Target, a DUF5675 domain-containing protein: MSKIILKTIKQPDCTLGVMTIEGSDFRCFTLELPDKGNASNVSCIPAGTYEYFKRVSNVNGNVIELRNVVGRKYVQVHTGNFTSDILGCILVGKTIADINSDGIPDVTSSGNTMKALLPILDDEGTITIERI

Starting binder, an antibody Fv: VH: QVQLQESGPGLVKPSQTLSLTCSFSGFSEDDYAYFIGWIRQPSGKGLEWLAHINVYDDKSYNPSLKSRLTISKDTSKNQVSLKITSVTAADTAVYFCAHTPGGQSGYPYWGQGTLVTVSS VL: DIQMTQSTSSLSASVGDRVTITCRASQSVYDRLNWYQQKPGKAVKLLIYYVDDLQSGVPSRFSGSGSGTDYTLTISSLQQEDFATYFCQQDISPPYTFGQGTKLEIK

Predicted starting complex, target first:
């Protein structure tokens, strides 16, 4: 089973991270909402280890989805560039930059990053999220 | 199934306010974050992006239309509205509403469009 | 504002041809580049988002490529139903501008 490690650091208006996979050279950056105590629609999710599974989302295409996130549904790792587009999901990207000039960090090349990530992963596995 | 439908007045006189409504349904259970945008197309011409509103009530407007545009939403009715003040013949177009699920690029879902003619 | 330029406004081709439509942005759009199809009197249809991701239900003969400021839409073997107008669009920052369109006509 694949084991994803996500190490993150708090920022004023977002949460930035680096994602790695045990036994692989793969790495990418991540973007999430700021930590607001797991409040629905405004916060990233709590640190911990979650089971994931691959699925096809009607809205986000090929994703991984986390099981049993307290008080949350449909928490996914998926494509996207900006925190304004998510309610608690994890976005992946190749680099971090302010690409729309709004003063909030964004991720780049998210689609290509997902295309590189998904083939490396088993259909089910774990993600361990560490908030620093 | 995602469905969007525009409704509007059909004919508006110059200097009046054009009011448009986008009624929507069928959003996926996992589409927590959404954008609704308005795009118009004058006859035989290209597409012009006008405005969008998201689930957080963040709004963006095309600056070329400046203070003439107002976008708003009524979550209880599943509707998004657009108003354009002080209309002229240049505002004659087919008006589309369109939807992007959260985190996606582009507008995968469009209404059929509604023609608005500005004529005295 | 980011201007999107499709240098060719009209293009004639035959069924079976390989067709390429180009789009240039006035500045980098960081792969936030989409392609749409519109037939006369019809709603707009998203074909490709994020440069090269096919929207669900779009035939595999459509593909996208490019980076930075220069992007292309390719139809590998043109079919009768592909005669339409094609628009590129950036959605990196508002206003989310479209190109002027390229009309693909039967030869």
């Amino acid at each position: 089973m694949s084991k994803i490690i996500l190490k993150t650091i708090k920022q004023p208006d977002c949460t930035l991270g680096v994602m790695t996979i045990e036994g692989s050279d793969f790495r990418c950056f991540t973007l999430e909402l700021p930590d607001k105590g797991n409040a629905s629609n405004v916060s990233c999710i709590p640190a911990g280890t979650y089971e994931y599974f691959k699925r096809v989302s009607n809205v986000n295409g090929n994703v991984i989805e986390l099981r049993n996130v307290v008080g949350r549904k449909y928490v996914q790792v998926h494509t996207g560039n900006f925190t304004s587009d998510i309610l608690g999901c994890i976005l992946v990207g190749k680099t971090i930059a302010d690409i729309n000039s709004d003063g909030i960090p964004d991720v780049t090349s998210s689609g290509n990053t997902m295309k590189a990530l998904l083939p490396i992963l088993d259909d089910e596995g774990t993600i361990t999220i560490e908030r620093i | 199934q995602v469905q969007l439908q525009e409704s509007g007045p059909g004919l508006v006189k110059p200097s009046q306010t054009l009011s448009l409504t986008c009624s929507f349904s069928g959003f996926s259970e996992d589409d927590y974050a959404y954008f609704i945008g308005w795009i118009r197309q004058p006859s035989g011409k290209g597409l012009e992006w006008l405005a969008h509103i998201n689930v957080y009530d963040d709004k963006s407007y095309n600056p070329s239309l400046k203070s003439r545009l107002t976008i708003s939403k009524d979550t209880s009715k599943n509707q998004v509205s657009l108003k354009i003040t002080s209309v002229t013949a240049a505002d004659t177009a087919v008006y589309f509403c369109a939807h992007t699920p959260g985190g996606q690029s582009g507008y995968p879902y469009w209404g059929q469009g509604t023609l608005v003619t500005v004529s005295s | 504002d980011i201007q999107m330029t499709q240098s060719t406004s009209s293009l004639s081709a035959s069924v079976g041809d390989r067709v390429t439509i180009t789009c240039r942005a006035s500045q980098s759009v960081y792969d936030r580049l989409n392609w749409y199809q519109q037939k006369p009197g019809k709603a707009v249809k998203l074909l490709i988002y994020y440069v090269d991701d096919l929207q669900s239900g779009v035939p595999s003969r459509f593909s996208g490529s490019g980076s930075g400021t220069d992007y292309t839409l390719t139809i590998s073997s043109l079919q009768q139903e592909d005669f339409a107008t094609y628009f590129c669009q950036q959605d990196i920052s508002p206003p989310y501008t479209f190109g002027q369109g390229t009309k693909l006509e039967i030869k």

The site consists largely of loops, with contributions from strands and helices. In the starting model, the heavy chain's CDR-H1 meets target Arg55, Ser57, Tyr74 and Gln76, and shares the hydrophobic Leu87 with CDR-H2. CDR-H3 lies against Val59 and the backbone of Asp85, while the light chain covers Asn81, Phe82, Ile99 and Lys115.

Binder residues carry the prefix H: or L: for the heavy or light chain, target residues carry none, and numbering is sequential along each chain. All structures and changes in binding are computed predictions, untested by experiment. Each design is compared with the incumbent, the best design up to that point.

## Design 1: L:Tyr50→Ser

With L:Tyr50→Ser in CDR-L2, predicted binding is weaker than for the start, which remains the incumbent. The tyrosine hydrogen-bonds to Asn81. Serine keeps a hydroxyl but holds it much closer to the backbone, probably out of reach, although the variant's pose is too uncertain to show this.

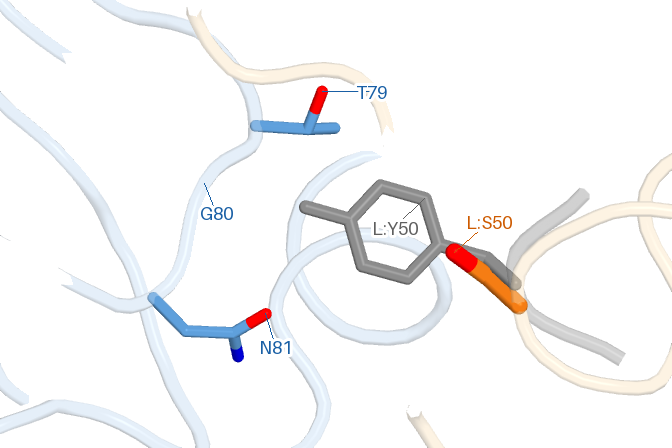
L:Tyr50→Ser near Thr79, Gly80 and Asn81, with the old side chain gray, the new one orange and target residues blue. Dashes in these pictures mark polar contacts in a single prediction; the discussion ignores those that don't recur across predictions.

## Design 2: L:Arg32→Leu

The CDR-L1 edit L:Arg32→Leu comes out behind in the prediction and is dropped. Arginine hydrogen-bonds to Asn81 and rests against both Asn81 and Phe82. The variant cannot be placed reliably, but leucine has no polar group, so the loss of that hydrogen bond is a plausible cost.

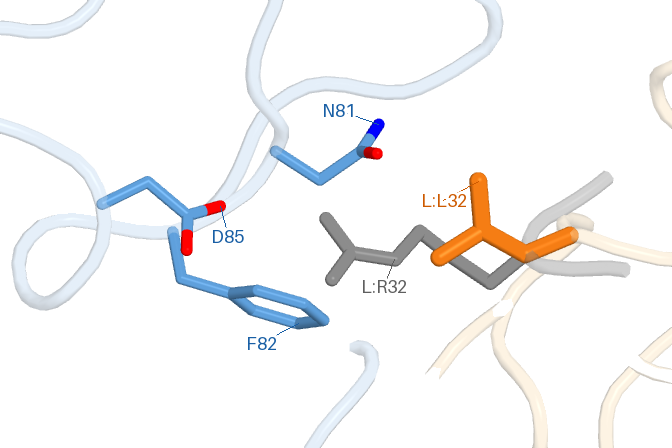
L:Arg32→Leu beside target Asn81, Phe82 and Asp85.

## Design 3: L:Tyr50→Trp

L:Tyr50→Trp weakens predicted binding, and the tyrosine stays. No dependable model shows what replaces its hydrogen bond to Asn81. Tryptophan is bulkier and lacks the hydroxyl, so this result and the serine result together suggest that neither an aromatic ring nor a hydroxyl suffices alone.

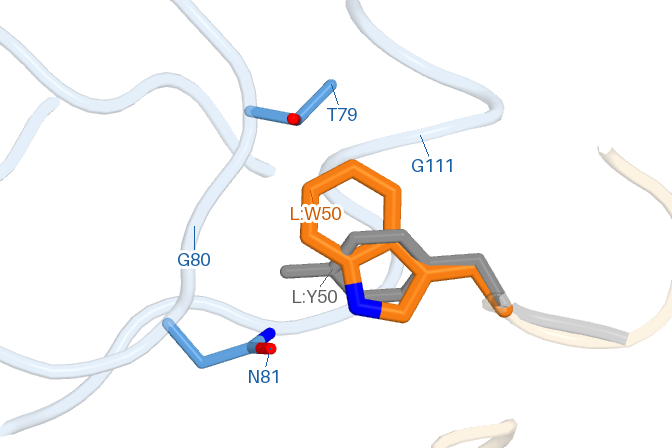
L:Tyr50→Trp laid onto the earlier design's pose, with target Thr79, Gly80, Asn81 and Gly111.

## Design 4: H:Asp30→Glu

H:Asp30→Glu in CDR-H1 comes out far ahead in the prediction and gives the new incumbent. Glutamate preserves the aspartate's salt bridge with Arg55, its hydrogen bonds to Ser57 and Gln76, and its packing against Tyr74. It also meets Val59, which the neighbouring H:Asp31 ceases to touch. The extra methylene probably lets the carboxylate settle more comfortably among its partners, enough to outweigh a close approach to the negatively charged Glu65.

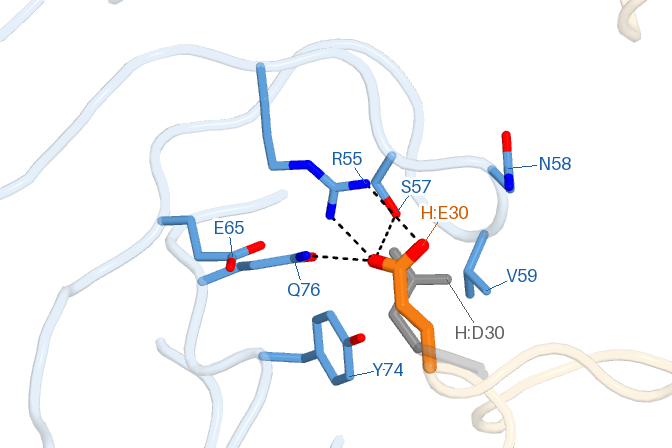
H:Asp30→Glu among target Arg55, Ser57, Val59, Glu65, Tyr74 and Gln76.

## Design 5: L:Arg32→Asn

Predicted binding is far weaker after L:Arg32→Asn, so the arginine is retained. In the incumbent, it forms a salt bridge with Asp85 in addition to its contacts with Asn81 and Phe82. Asparagine is polar but short and neutral, and its contacts are uncertain. Since leucine also falls behind, the position appears to need arginine's length, its charge, or both.

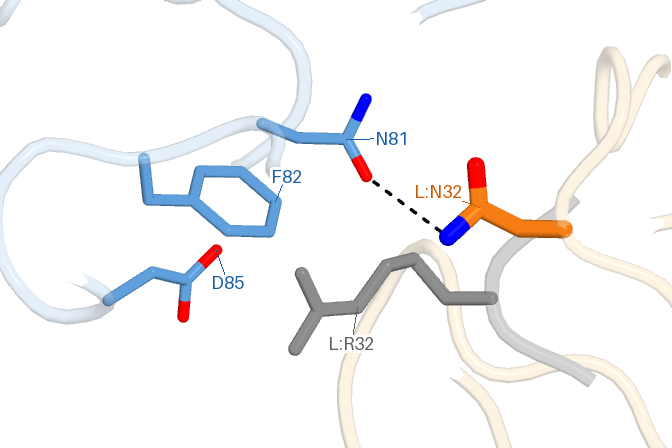
L:Arg32→Asn beside target Asn81, Phe82 and Asp85.

## Design 6: H:Glu30→Gln

The design carrying H:Glu30→Gln finishes behind the incumbent in the prediction and is set aside. Glutamine still lies against Tyr74, but the salt bridge with Arg55 becomes a hydrogen bond, and the contacts with Ser57, Gln76 and Val59 disappear. Because the two side chains are nearly the same size, the carboxylate itself seems to matter. Removing the like charge near Glu65 does not make up for its loss.

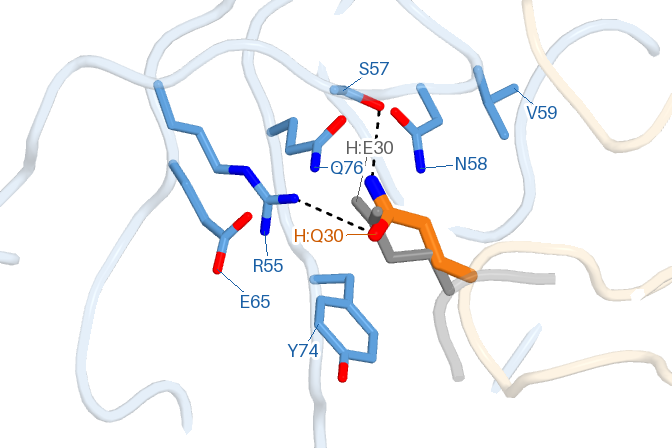
H:Glu30→Gln among target Arg55, Ser57, Val59, Glu65, Tyr74 and Gln76.

## Design 7: L:Tyr50→Asp

L:Tyr50→Asp comes out far behind in the prediction and is not kept. In the incumbent's model, the tyrosine leans on Thr79, whereas the variant has no trustworthy pose. Aspartate gives up the ring and may bring an unfavourable charge near Asp85, which could explain a larger setback than those of serine and tryptophan.

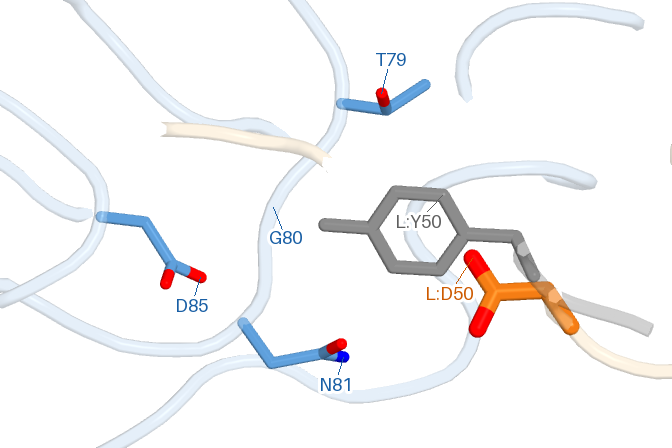
L:Tyr50→Asp near target Thr79, Gly80, Asn81 and Asp85.

## Design 8: H:Glu29→Gln

The CDR-H1 edit H:Glu29→Gln gives weaker predicted binding, leaving the incumbent in place. Glutamate packs against Tyr74, while glutamine makes no persistent contact with the target. The negative charge may help hold the side chain at this loop, where Tyr74 follows the positively charged Lys73.

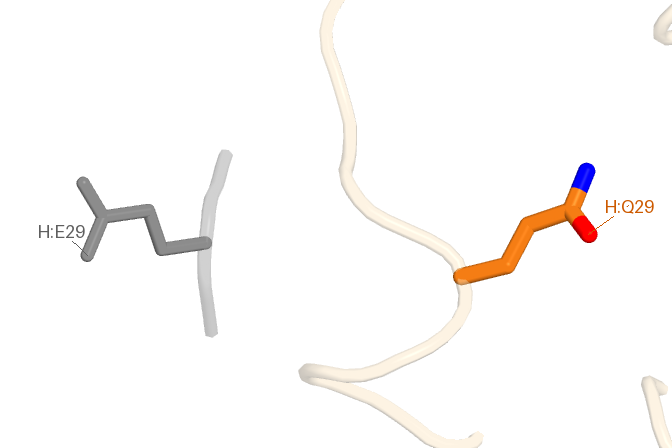
H:Glu29→Gln with the old binder laid onto the new pose and no target residue close enough to be drawn.

## Design 9: L:Tyr30→Val and L:Ile92→Leu

Together, L:Tyr30→Val in CDR-L1 and L:Ile92→Leu in CDR-L3 make predicted binding far weaker, and neither is carried forward. Both original residues touch Ile99, and the isoleucine also meets Phe82 and Asn100. Shrinking one side chain and moving the branch point of the other may spoil this largely hydrophobic fit. The new arrangement is uncertain, however, and the loss cannot be assigned to either edit.

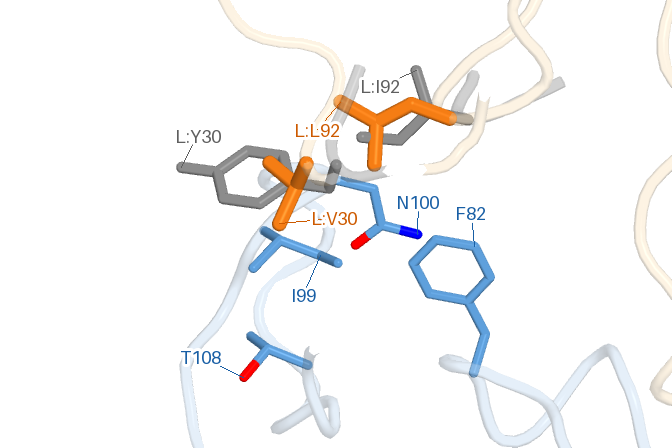
L:Tyr30→Val and L:Ile92→Leu with target Phe82, Ile99, Asn100 and Thr108.

## Design 10: H:Tyr32→Gln and L:Ile92→Val

Pairing H:Tyr32→Gln in CDR-H1 with L:Ile92→Val strengthens predicted binding, and both edits enter the incumbent. The tyrosine lies against Asn41, whereas the glutamine lies against Leu87. Valine keeps the contact with Ile99 but gives up Phe82 and Asn100.

Elsewhere, new packing appears between H:Ala33 and Ile86, L:Tyr30 and Thr108, and L:Ser93 and Asn100. The smaller side chains may allow their neighbours to sit closer to the target, but the contributions of the two edits cannot be separated.

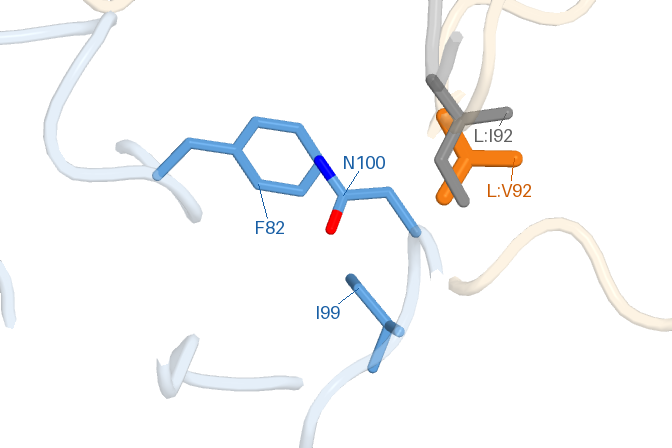
L:Ile92→Val with target Phe82, Ile99 and Asn100.

## Design 11: H:Glu29→Asp

H:Glu29→Asp leaves predicted binding about the same, so the incumbent keeps its glutamate. That residue now hydrogen-bonds to Tyr74 as well as packing against it. Aspartate retains only the packing, while H:Gln104 gains a contact with Val59. Set beside the glutamine variant, this suggests that charge matters more here than exact length.

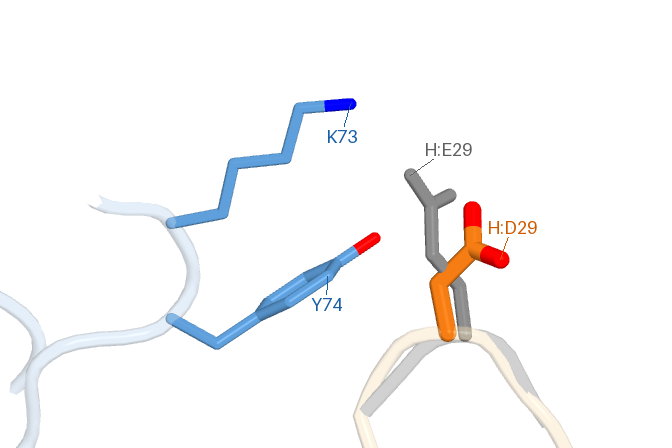
H:Glu29→Asp beside target Lys73 and Tyr74.

## Design 12: H:Tyr56→Ser

With H:Tyr56→Ser in CDR-H2, the design comes out ahead in the prediction and becomes the incumbent. Tyrosine hydrogen-bonds to the backbone of Asn41 and packs against Asn41 and Leu87, both of which serine only grazes. These lost contacts do not explain the gain. The adjacent H:Val55 now meets Leu87, however, so removing the ring may let the loop fit more closely against this hydrophobic residue.

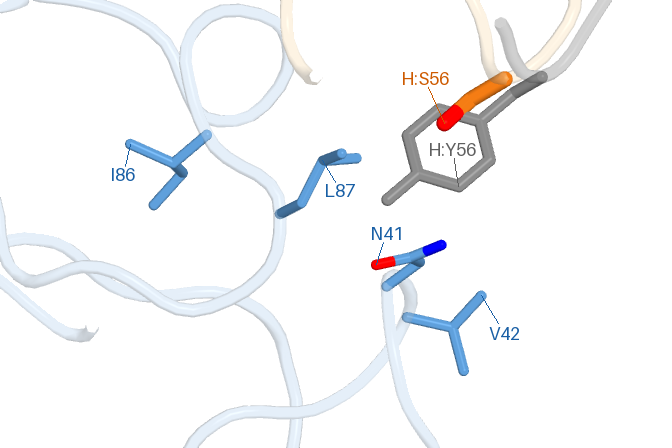
H:Tyr56→Ser near target Asn41, Val42, Ile86 and Leu87.

## Design 13: H:Thr100→Arg

Predicted binding is stronger with H:Thr100→Arg in CDR-H3, and the edit is carried forward. Threonine has no lasting contact with the target, whereas the long, positively charged arginine reaches Asp85 and forms a salt bridge. This pairing is the likeliest source of the gain. A new salt bridge between H:Glu29 and Lys73, and a backbone hydrogen bond from H:Gly103 to Asn60, may add to it.

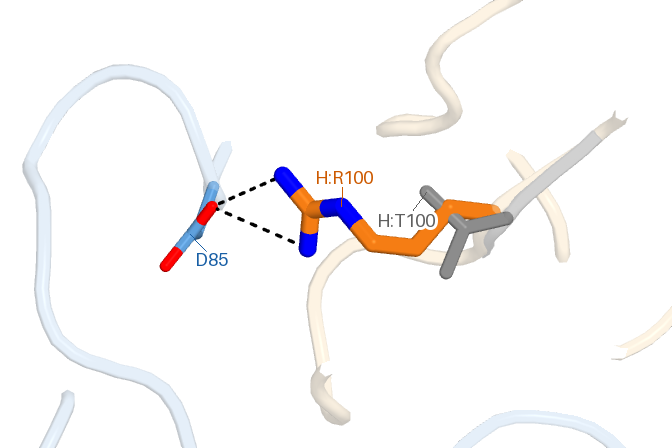
H:Thr100→Arg beside target Asp85.

## Design 14: L:Asp53→Lys

The charge reversal L:Asp53→Lys in CDR-L2 comes out roughly level in the prediction, and the incumbent stands. Both L:Asp53 and L:Asp52 form salt bridges with Lys115 before the edit. Afterwards both bridges are gone, and the new lysine hydrogen-bonds to Asn112. That bond may compensate, or the bridges may contribute little, as is common for ion pairs exposed to water.

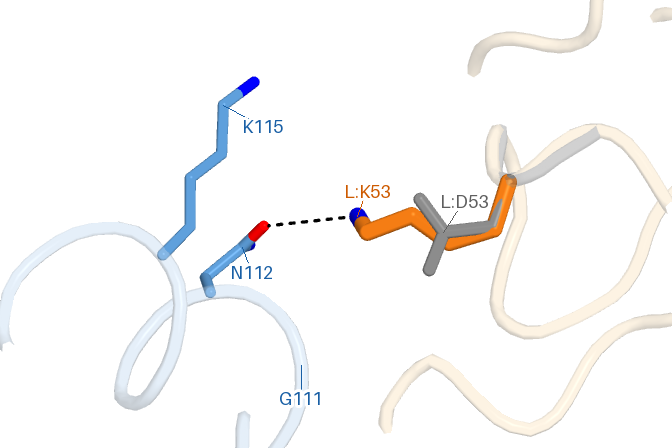
L:Asp53→Lys near target Gly111, Asn112 and Lys115.

## The resulting interface

Design 13 ranks highest in the series, with far stronger predicted binding than the start. It carries H:Asp30→Glu, H:Tyr32→Gln, H:Tyr56→Ser, H:Thr100→Arg and L:Ile92→Val, and its interface is modelled with confidence.

Its sequence is: VH: QVQLQESGPGLVKPSQTLSLTCSFSGFSEEDQAYFIGWIRQPSGKGLEWLAHINVSDDKSYNPSLKSRLTISKDTSKNQVSLKITSVTAADTAVYFCAHRPGGQSGYPYWGQGTLVTVSS VL: DIQMTQSTSSLSASVGDRVTITCRASQSVYDRLNWYQQKPGKAVKLLIYYVDDLQSGVPSRFSGSGSGTDYTLTISSLQQEDFATYFCQQDVSPPYTFGQGTKLEIK

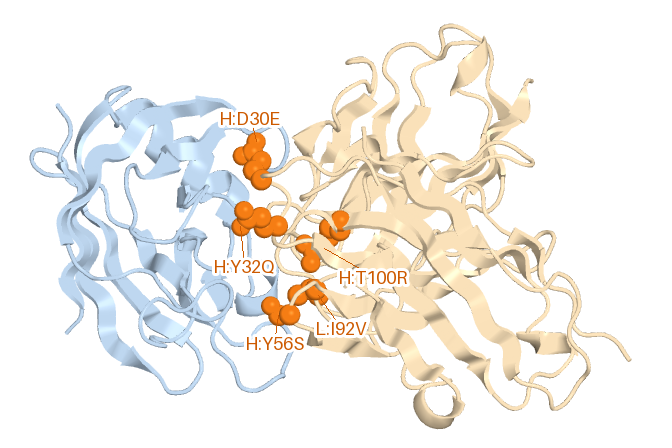
The whole final complex, with the target pale blue, the binder pale orange and the side chains that differ from the start as orange spheres.

On the heavy chain, the predictions favor charged side chains long enough to reach their partners. H:Glu30 engages Arg55, Ser57 and Gln76, and does better than either the shorter acid or the neutral amide. H:Glu29, beside Lys73 and Tyr74, tolerates aspartate but loses ground as glutamine. H:Arg100 supplies a positive partner for Asp85. Around Ile86 and Leu87, compact residues are favored: H:Ala33 and H:Val55 provide the packing, and H:Ser56 is preferred to tyrosine.

On the light chain, the predictions favor keeping L:Arg32 and L:Tyr50 against the loop that carries Asn81, and covering Ile99 with L:Tyr30 and L:Val92, although the valine is supported only in combination with H:Gln32. The salt bridges to Lys115 appear replaceable. The changes to avoid are neutralizing H:Glu29 or H:Glu30, exchanging L:Arg32 for a shorter neutral residue, giving up the phenol of L:Tyr50, and combining L:Tyr30→Val with L:Ile92→Leu.